# Reading an antibody interface on a galactitol porter subunit

The starting design is an antibody Fv that sits across a loop and a neighboring strand of its target, the PTS family galactitol (Gat) porter component IIB from Cutibacterium avidum.

Target sequence: MDEIRLASWRNPLVGHIQGQRGFPEGGVVTMIEKKILVCCGTGIATSVQVANKLQRLLRERGVNAKMEHCRVAEVPRVIEEFTPDAIVSTTAVKQPNENVKMFRGVAFLTGVDEGQLADEIADALKSS

Starting design: VH: QVQLVQSGAEVKKPGASVKVSCKASGYTFTDYLINWMRQAPGQGLEWMGWIDGLRGETTYADKFQGRVTFTLDTSISTAYMELSRLRSDDTAVYYCARSKAVGPTYIDYWGQGTLVTVSS VL: DVVMTQSPLSLPVTLGQPASISCRSSQSVAFWKDDTYLHWYLQKPGQSPQLLIYLVSNRASGVPDRFSGSGSGTDFTLKISRVEAEDVGVYYCMQNVQEPYTFGQGTKLEIK

Modelled complex:
Amino acid sequence: MDEIRLASWRNPLVGHIQGQRGFPEGGVVTMIEKKILVCCGTGIATSVQVANKLQRLLRERGVNAKMEHCRVAEVPRVIEEFTPDAIVSTTAVKQPNENVKMFRGVAFLTGVDEGQLADEIADALKSS
Amino acid sequence: QVQLVQSGAEVKKPGASVKVSCKASGYTFTDYLINWMRQAPGQGLEWMGWIDGLRGETTYADKFQGRVTFTLDTSISTAYMELSRLRSDDTAVYYCARSKAVGPTYIDYWGQGTLVTVSS
Amino acid sequence: DVVMTQSPLSLPVTLGQPASISCRSSQSVAFWKDDTYLHWYLQKPGQSPQLLIYLVSNRASGVPDRFSGSGSGTDFTLKISRVEAEDVGVYYCMQNVQEPYTFGQGTKLEIK
């Protein structure tokens, strides 16, 4: 049974996450659930590290992300099976359709401005 | 302003190699691929491959595999194409052009072209 | 390899008249089931190619609205509603749905 209610303001004071960016002060935060595919070059280990970091950063921003990772060659198959809301990649990947948000994950490799990129990803996911 | 500025024309003999440079400016180099195309005199366009500006991952068209090498110097936002064992039918204008590495990808900005003439 | 076939290869047009260029791919250029990676370029005399239309129907920045692209599956069309002198050159369709990226043979548009 799906108990997650995205963008639900029926009871805005249910659950309290103080200080989260983009949420009412002292209000209820309903975590939104999104699916994210991560692809990083030829190495699955790098994809896993980026996925774990991104998942953590998105949770801090009100997004509960189901993560998948794959090699570039697997992307067509994984897109069909997983149907991601966003793709974050440090290697070349084409947008599969207009509804999938696309991000180059350079910041998550370098550690530079990763919070800013996580903000951008969270904002894009919330606006869908 | 997005710009791709290529090195000047070259005249080579059969069997030699040529290295063409492509200096990028006006955008985040590591977000894009640099594609290489060529156009023989009076002919159409032929894609040779690309190099990813982030870490230098490459793809070559099968026709050029083994003869072409793409490289980067990221410190100066420059891509290079080297074509070896030149023959007369390699005479062409060589173009670099960028495309997004991730997202709706298409070739959008082109360099001015570099004429390579191969003659005995 | 995806073969891109343009017609006509030579297109003389009277100023102010419409023009239409066909591009056919040997297989679908749709990525997956949705986005179609078919693009149009113009190479004016003595110049590098320039992007006109991307993803079938989107005009690149600065391209006049007299240019439009359409099509689906394997059949695509570039239209110019009223040809101007600056439109002279060779038009190429191109796919990058799969490698190698391939271009049509080109359509040379001339004013007659």

HC and LC mark the antibody's heavy and light chains, each numbered sequentially rather than by an antibody scheme. CDR-H3 lies along target residues V93 to Q95, while CDR-H2 meets target T91, A92 and R104. CDR-L1 covers target K94 to N97 and reaches the helix carrying P76 and I79.

Every structure here, and every verdict on binding, comes from computation rather than experiment. Each mutant is made from, and compared with, the best design so far: the incumbent.

## CDR-H3 and the target loop

The first mutation is HC G103P, at a glycine whose backbone hydrogen-bonds to the backbone of target V93 and Q95. It scores far below the incumbent, and the antibody can no longer be placed reliably on the target. Proline lacks an amide hydrogen and restricts the backbone, so it probably cannot reproduce this close pairing.

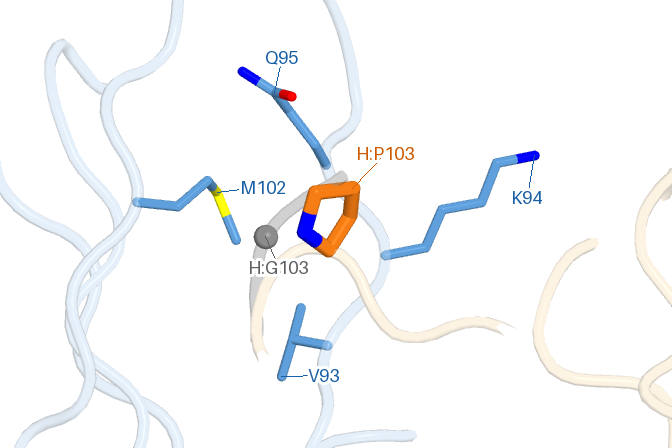
HC G103P near target V93, K94, Q95 and M102, with the old side chain gray, the new one orange and target residues blue. Here and below, any dashes link polar atoms that lie close in one sampled model; the text goes by what most predictions agree on, which may be fewer bonds.

HC R55F/G103Y changes the same glycine along with an arginine that only grazes target L109. This is a much poorer predicted binder, with no dependable binding geometry. A tyrosine may crowd the paired backbones, though its effect cannot be separated from that of HC R55F.

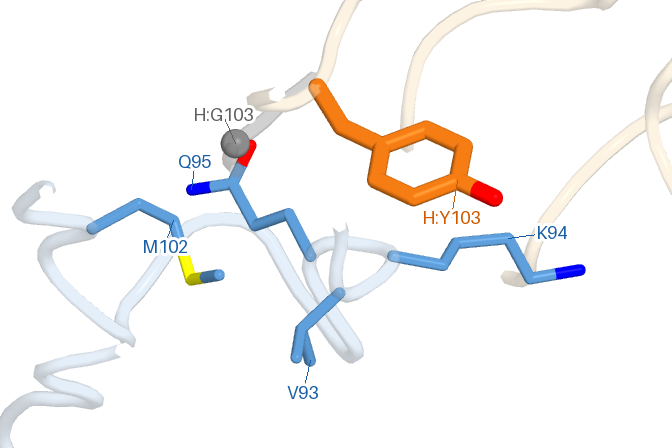
HC G103Y beside target V93, K94, Q95 and M102.

HC P104F/LC Y37P replaces a proline resting on target Q95 and a tyrosine that lies against target K94 and hydrogen-bonds to the Q95 backbone. The pair is computed to be strongly unfavorable, and no convincing complex emerges. Either mutation could distort its loop, and the second also removes a hydrogen-bonding hydroxyl.

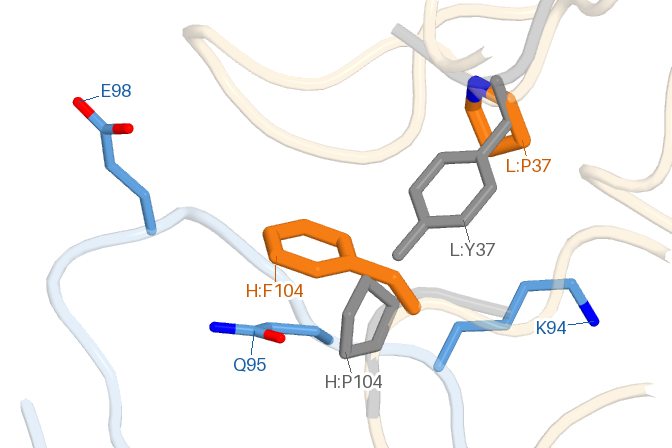
HC P104F/LC Y37P with target K94, Q95 and E98.

## Around target K94 and R104

LC N96G removes the side chain of a CDR-L3 residue whose backbone hydrogen-bonds to target K94. The mutant scores above the starting design and becomes the incumbent. The glycine itself hardly meets K94 in this model, but LC Y101 now packs against that lysine and hydrogen-bonds to it. Removing the asparagine plausibly gives them room to meet.

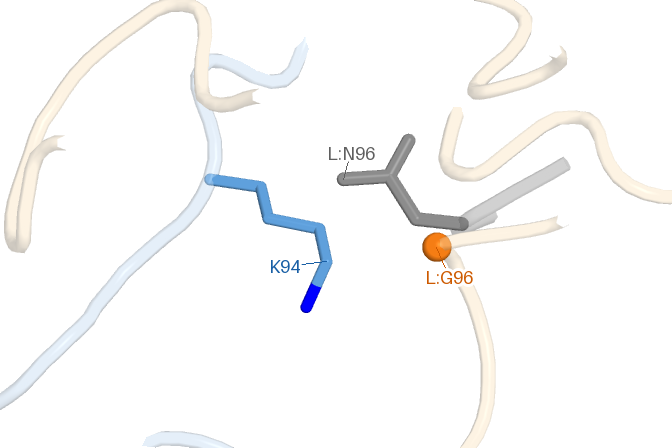
LC N96G next to target K94.

HC D52T alters the CDR-H2 aspartate that forms a salt bridge with target R104. The result is a far poorer predicted binder whose placement is uncertain. Threonine is similar in size but neutral, which suggests that the charge matters.

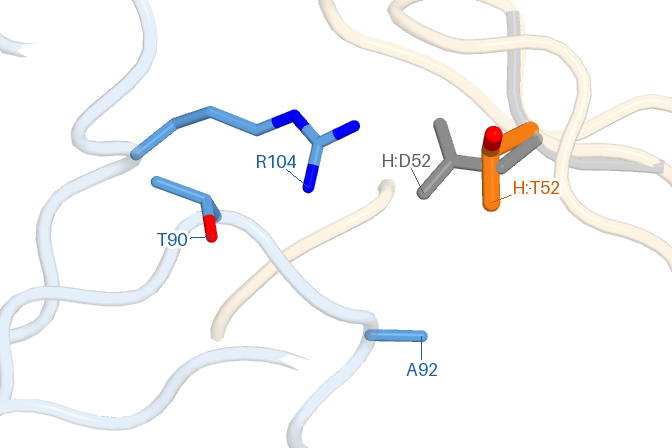
HC D52T, overlaid on the earlier design's pose, with target T90, A92 and R104.

HC T105D puts an aspartate where the incumbent's threonine just brushes target V93 and K94. It scores about level with the incumbent and is not kept. The aspartate packs against K94 and forms a salt bridge with it. Perhaps the cost of stripping water from the charges cancels their attraction.

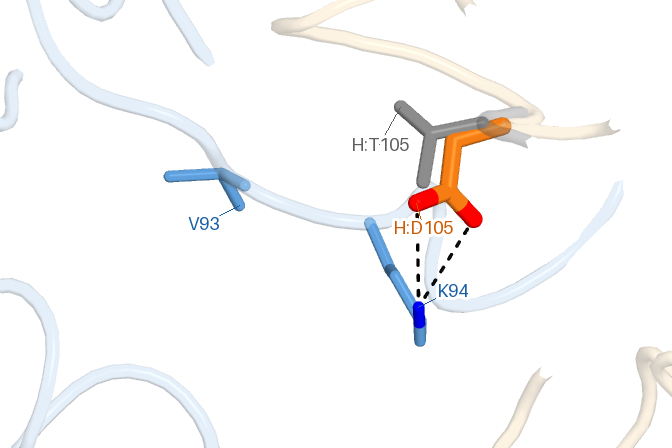
HC T105D alongside target V93 and K94.

## CDR-L1 between helix and loop

LC F31S/W32F changes neighboring aromatics: the phenylalanine covers target K94, Q95 and P96, and the tryptophan touches target P76, I79, E80 and P96. The mutant scores far below the incumbent and yields no trustworthy pose. Losing the ring at LC 31 may leave the target loop uncovered, but the mutations are not tested separately.

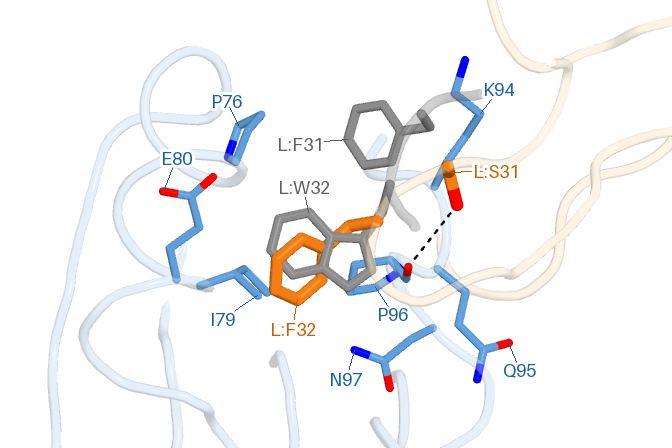
LC F31S/W32F with target P76, I79, E80 and K94 to N97.

LC F31Y/W32T replaces the same two residues on that helix and loop, this time with tyrosine and threonine. The combination is computed to be favorable, and both mutations join LC N96G in the incumbent. The tyrosine retains the phenylalanine's contacts and adds target P76. The threonine touches target P76 and P96 and hydrogen-bonds to the P96 backbone.

Elsewhere, HC V102 gains packing against target V93, while packing is lost between HC A101 and target R104 and between LC Y101 and target K94. Together, these two mutants suggest that the bulky tryptophan is dispensable when LC 31 stays aromatic, though neither mutation can take the credit alone.

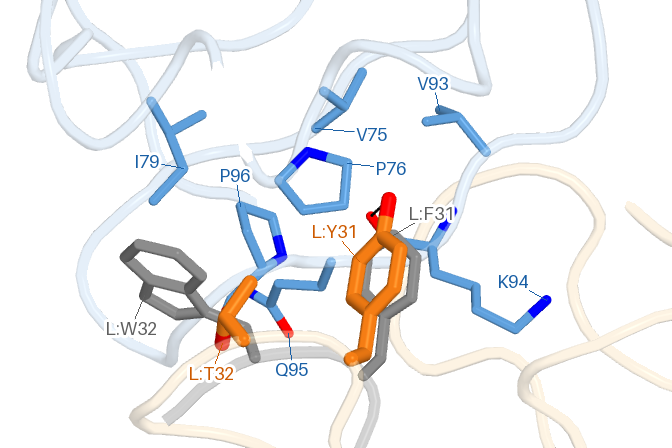
LC F31Y/W32T with target V75, P76, I79 and V93 to P96.

## The R104 side and the light-chain framework

HC D52S/LC Y54F changes the salt-bridge partner of target R104 and a framework tyrosine that has no consistent target contact. This proves a much poorer predicted binder, without a reliable docked arrangement. Given HC D52T, the lost charge is the likelier cause, although the framework mutation may contribute.

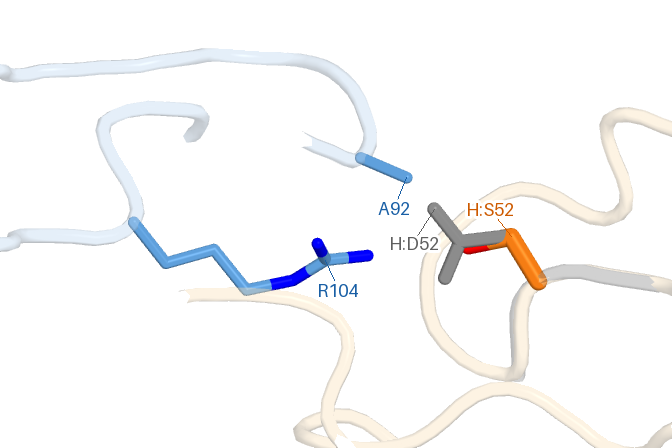
HC D52S, overlaid on the earlier design's pose, with target A92 and R104.

HC T30W enlarges a CDR-H1 residue that hydrogen-bonds to target R104 through its backbone. The change is computed to be roughly neutral, so the incumbent stays. Tryptophan makes the same bond, which probably explains why the side chain matters so little.

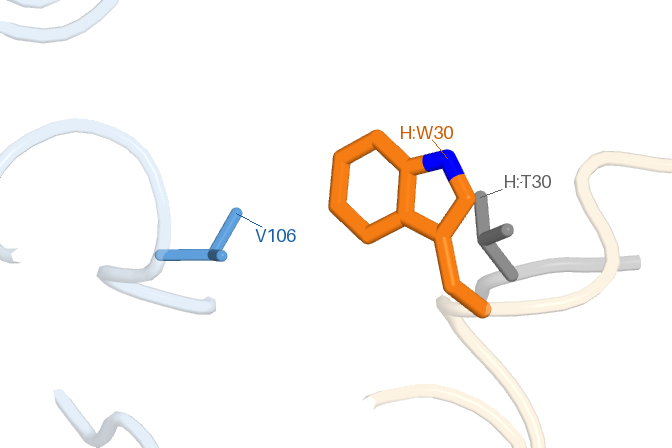
HC T30W near target V106.

## In and around the central loop contacts

HC G103L places a branched side chain on the glycine that pairs with the backbone of target V93 and Q95. It is computed to be highly unfavorable, with no credible pose. Proline, tyrosine and leucine have now all accompanied large losses here, so the position likely needs glycine's small size or its unusual backbone freedom.

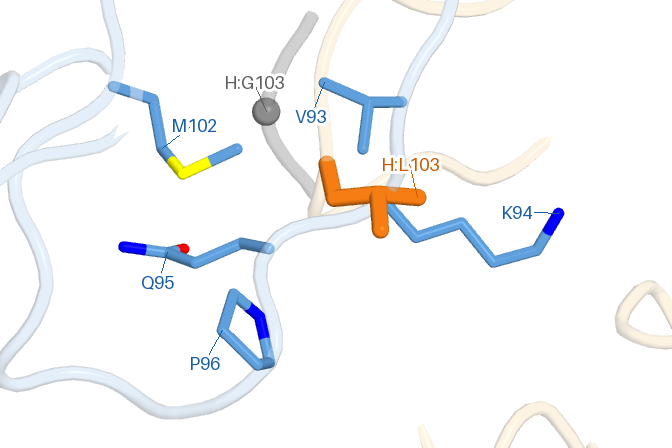
HC G103L, overlaid on the earlier design's pose, with target V93 to P96 and M102.

LC Y54R puts a charge in place of the framework tyrosine, which makes no lasting contact with the target. Predicted binding is essentially unchanged, and the mutation is not carried forward. LC T32 picks up target I79, but the arginine finds no steady partner, consistent with a position outside the interface.

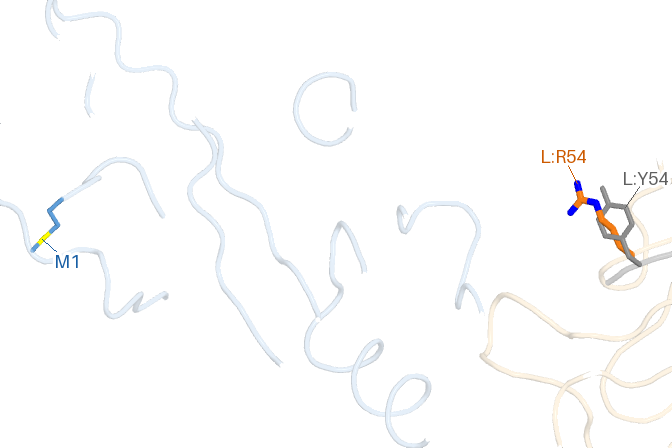
LC Y54R shown with target M1.

HC V102Y swaps out a valine nestled against target V93, M102, F103 and R104. This mutant scores below the incumbent. Tyrosine keeps the strand contacts from M102 to R104 but loses V93, so a compact side chain seems to fit better between strand and loop.

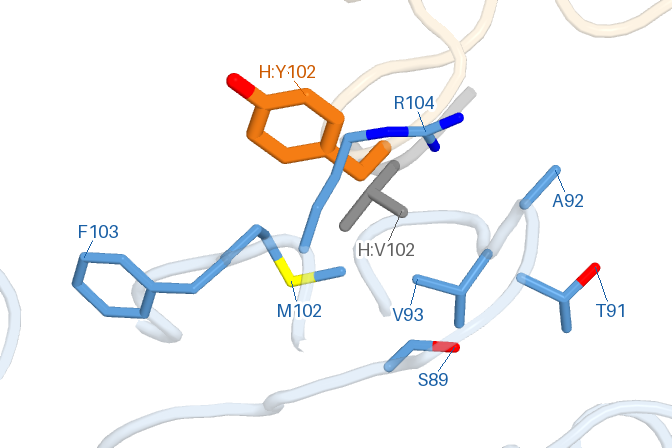
HC V102Y among target S89, V93, M102, F103 and R104.

LC Y37S shortens the tyrosine that leans on target K94 and hydrogen-bonds to the Q95 backbone. It scores far below the incumbent, and its position on the target is unresolved. Serine has a hydroxyl too, but like the earlier proline it presumably offers neither the reach nor the flat packing surface of tyrosine.

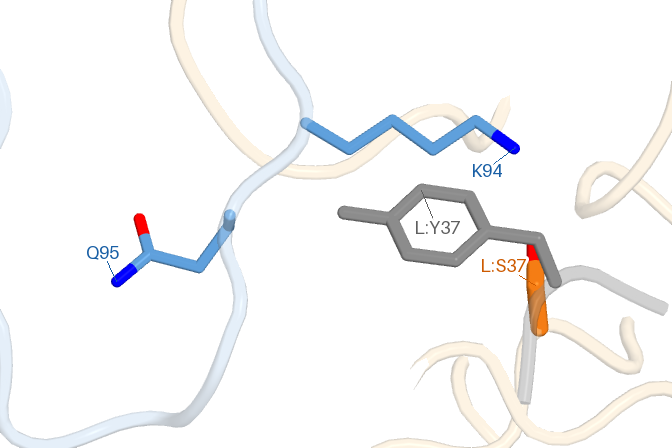
LC Y37S beside target K94 and Q95.

## The edge of CDR-H2

HC R55T replaces an arginine in glancing contact with target V106 and L109. The mutant is a better predicted binder and becomes the incumbent. Threonine only skims target T90, R104 and V106, so contacts do not explain the gain. Removing a positive charge near target R104 might help. HC R55F also removed it, but any benefit could have been hidden by the accompanying HC G103Y.

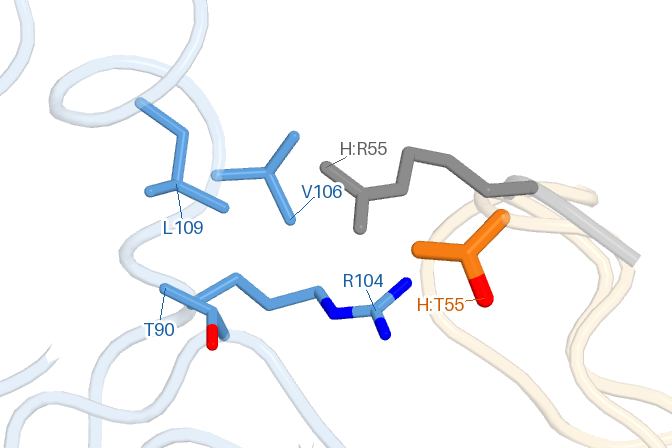
HC R55T with target T90, R104, V106 and L109.

## The whole interface

The best design of the series carries HC R55T and LC F31Y/W32T/N96G. It scores far above the start, and its interface is modelled with confidence.

Final design: VH: QVQLVQSGAEVKKPGASVKVSCKASGYTFTDYLINWMRQAPGQGLEWMGWIDGLTGETTYADKFQGRVTFTLDTSISTAYMELSRLRSDDTAVYYCARSKAVGPTYIDYWGQGTLVTVSS VL: DVVMTQSPLSLPVTLGQPASISCRSSQSVAYTKDDTYLHWYLQKPGQSPQLLIYLVSNRASGVPDRFSGSGSGTDFTLKISRVEAEDVGVYYCMQGVQEPYTFGQGTKLEIK

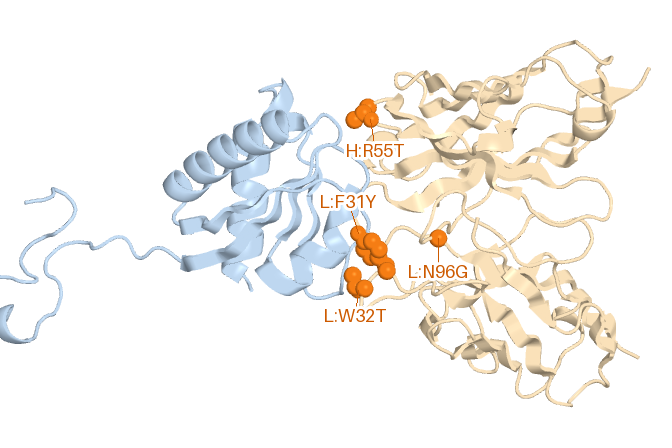
The final complex, with the target pale blue, the binder pale orange and side chains that differ from the start as orange spheres.

The predictions favor a binder that pairs backbone to backbone with target V93 and Q95, using glycine at HC 103 and a compact hydrophobic residue at HC 102. They also favor an aspartate at HC 52 facing target R104, with a small neutral threonine preferred over arginine nearby at HC 55.

Around target K94 to P96, the preferred arrangement is a tyrosine at LC 37, a tyrosine and threonine together at LC 31 and 32, and a glycine at LC 96, which appears to let LC Y101 reach the lysine. Extra bulk at HC 30, a charge at LC 54 and an added salt bridge from HC 105 bring no clear predicted gain. The changes to avoid are enlarging HC 102 or 103, neutralizing HC 52, and removing the ring from LC 37 or, probably, LC 31.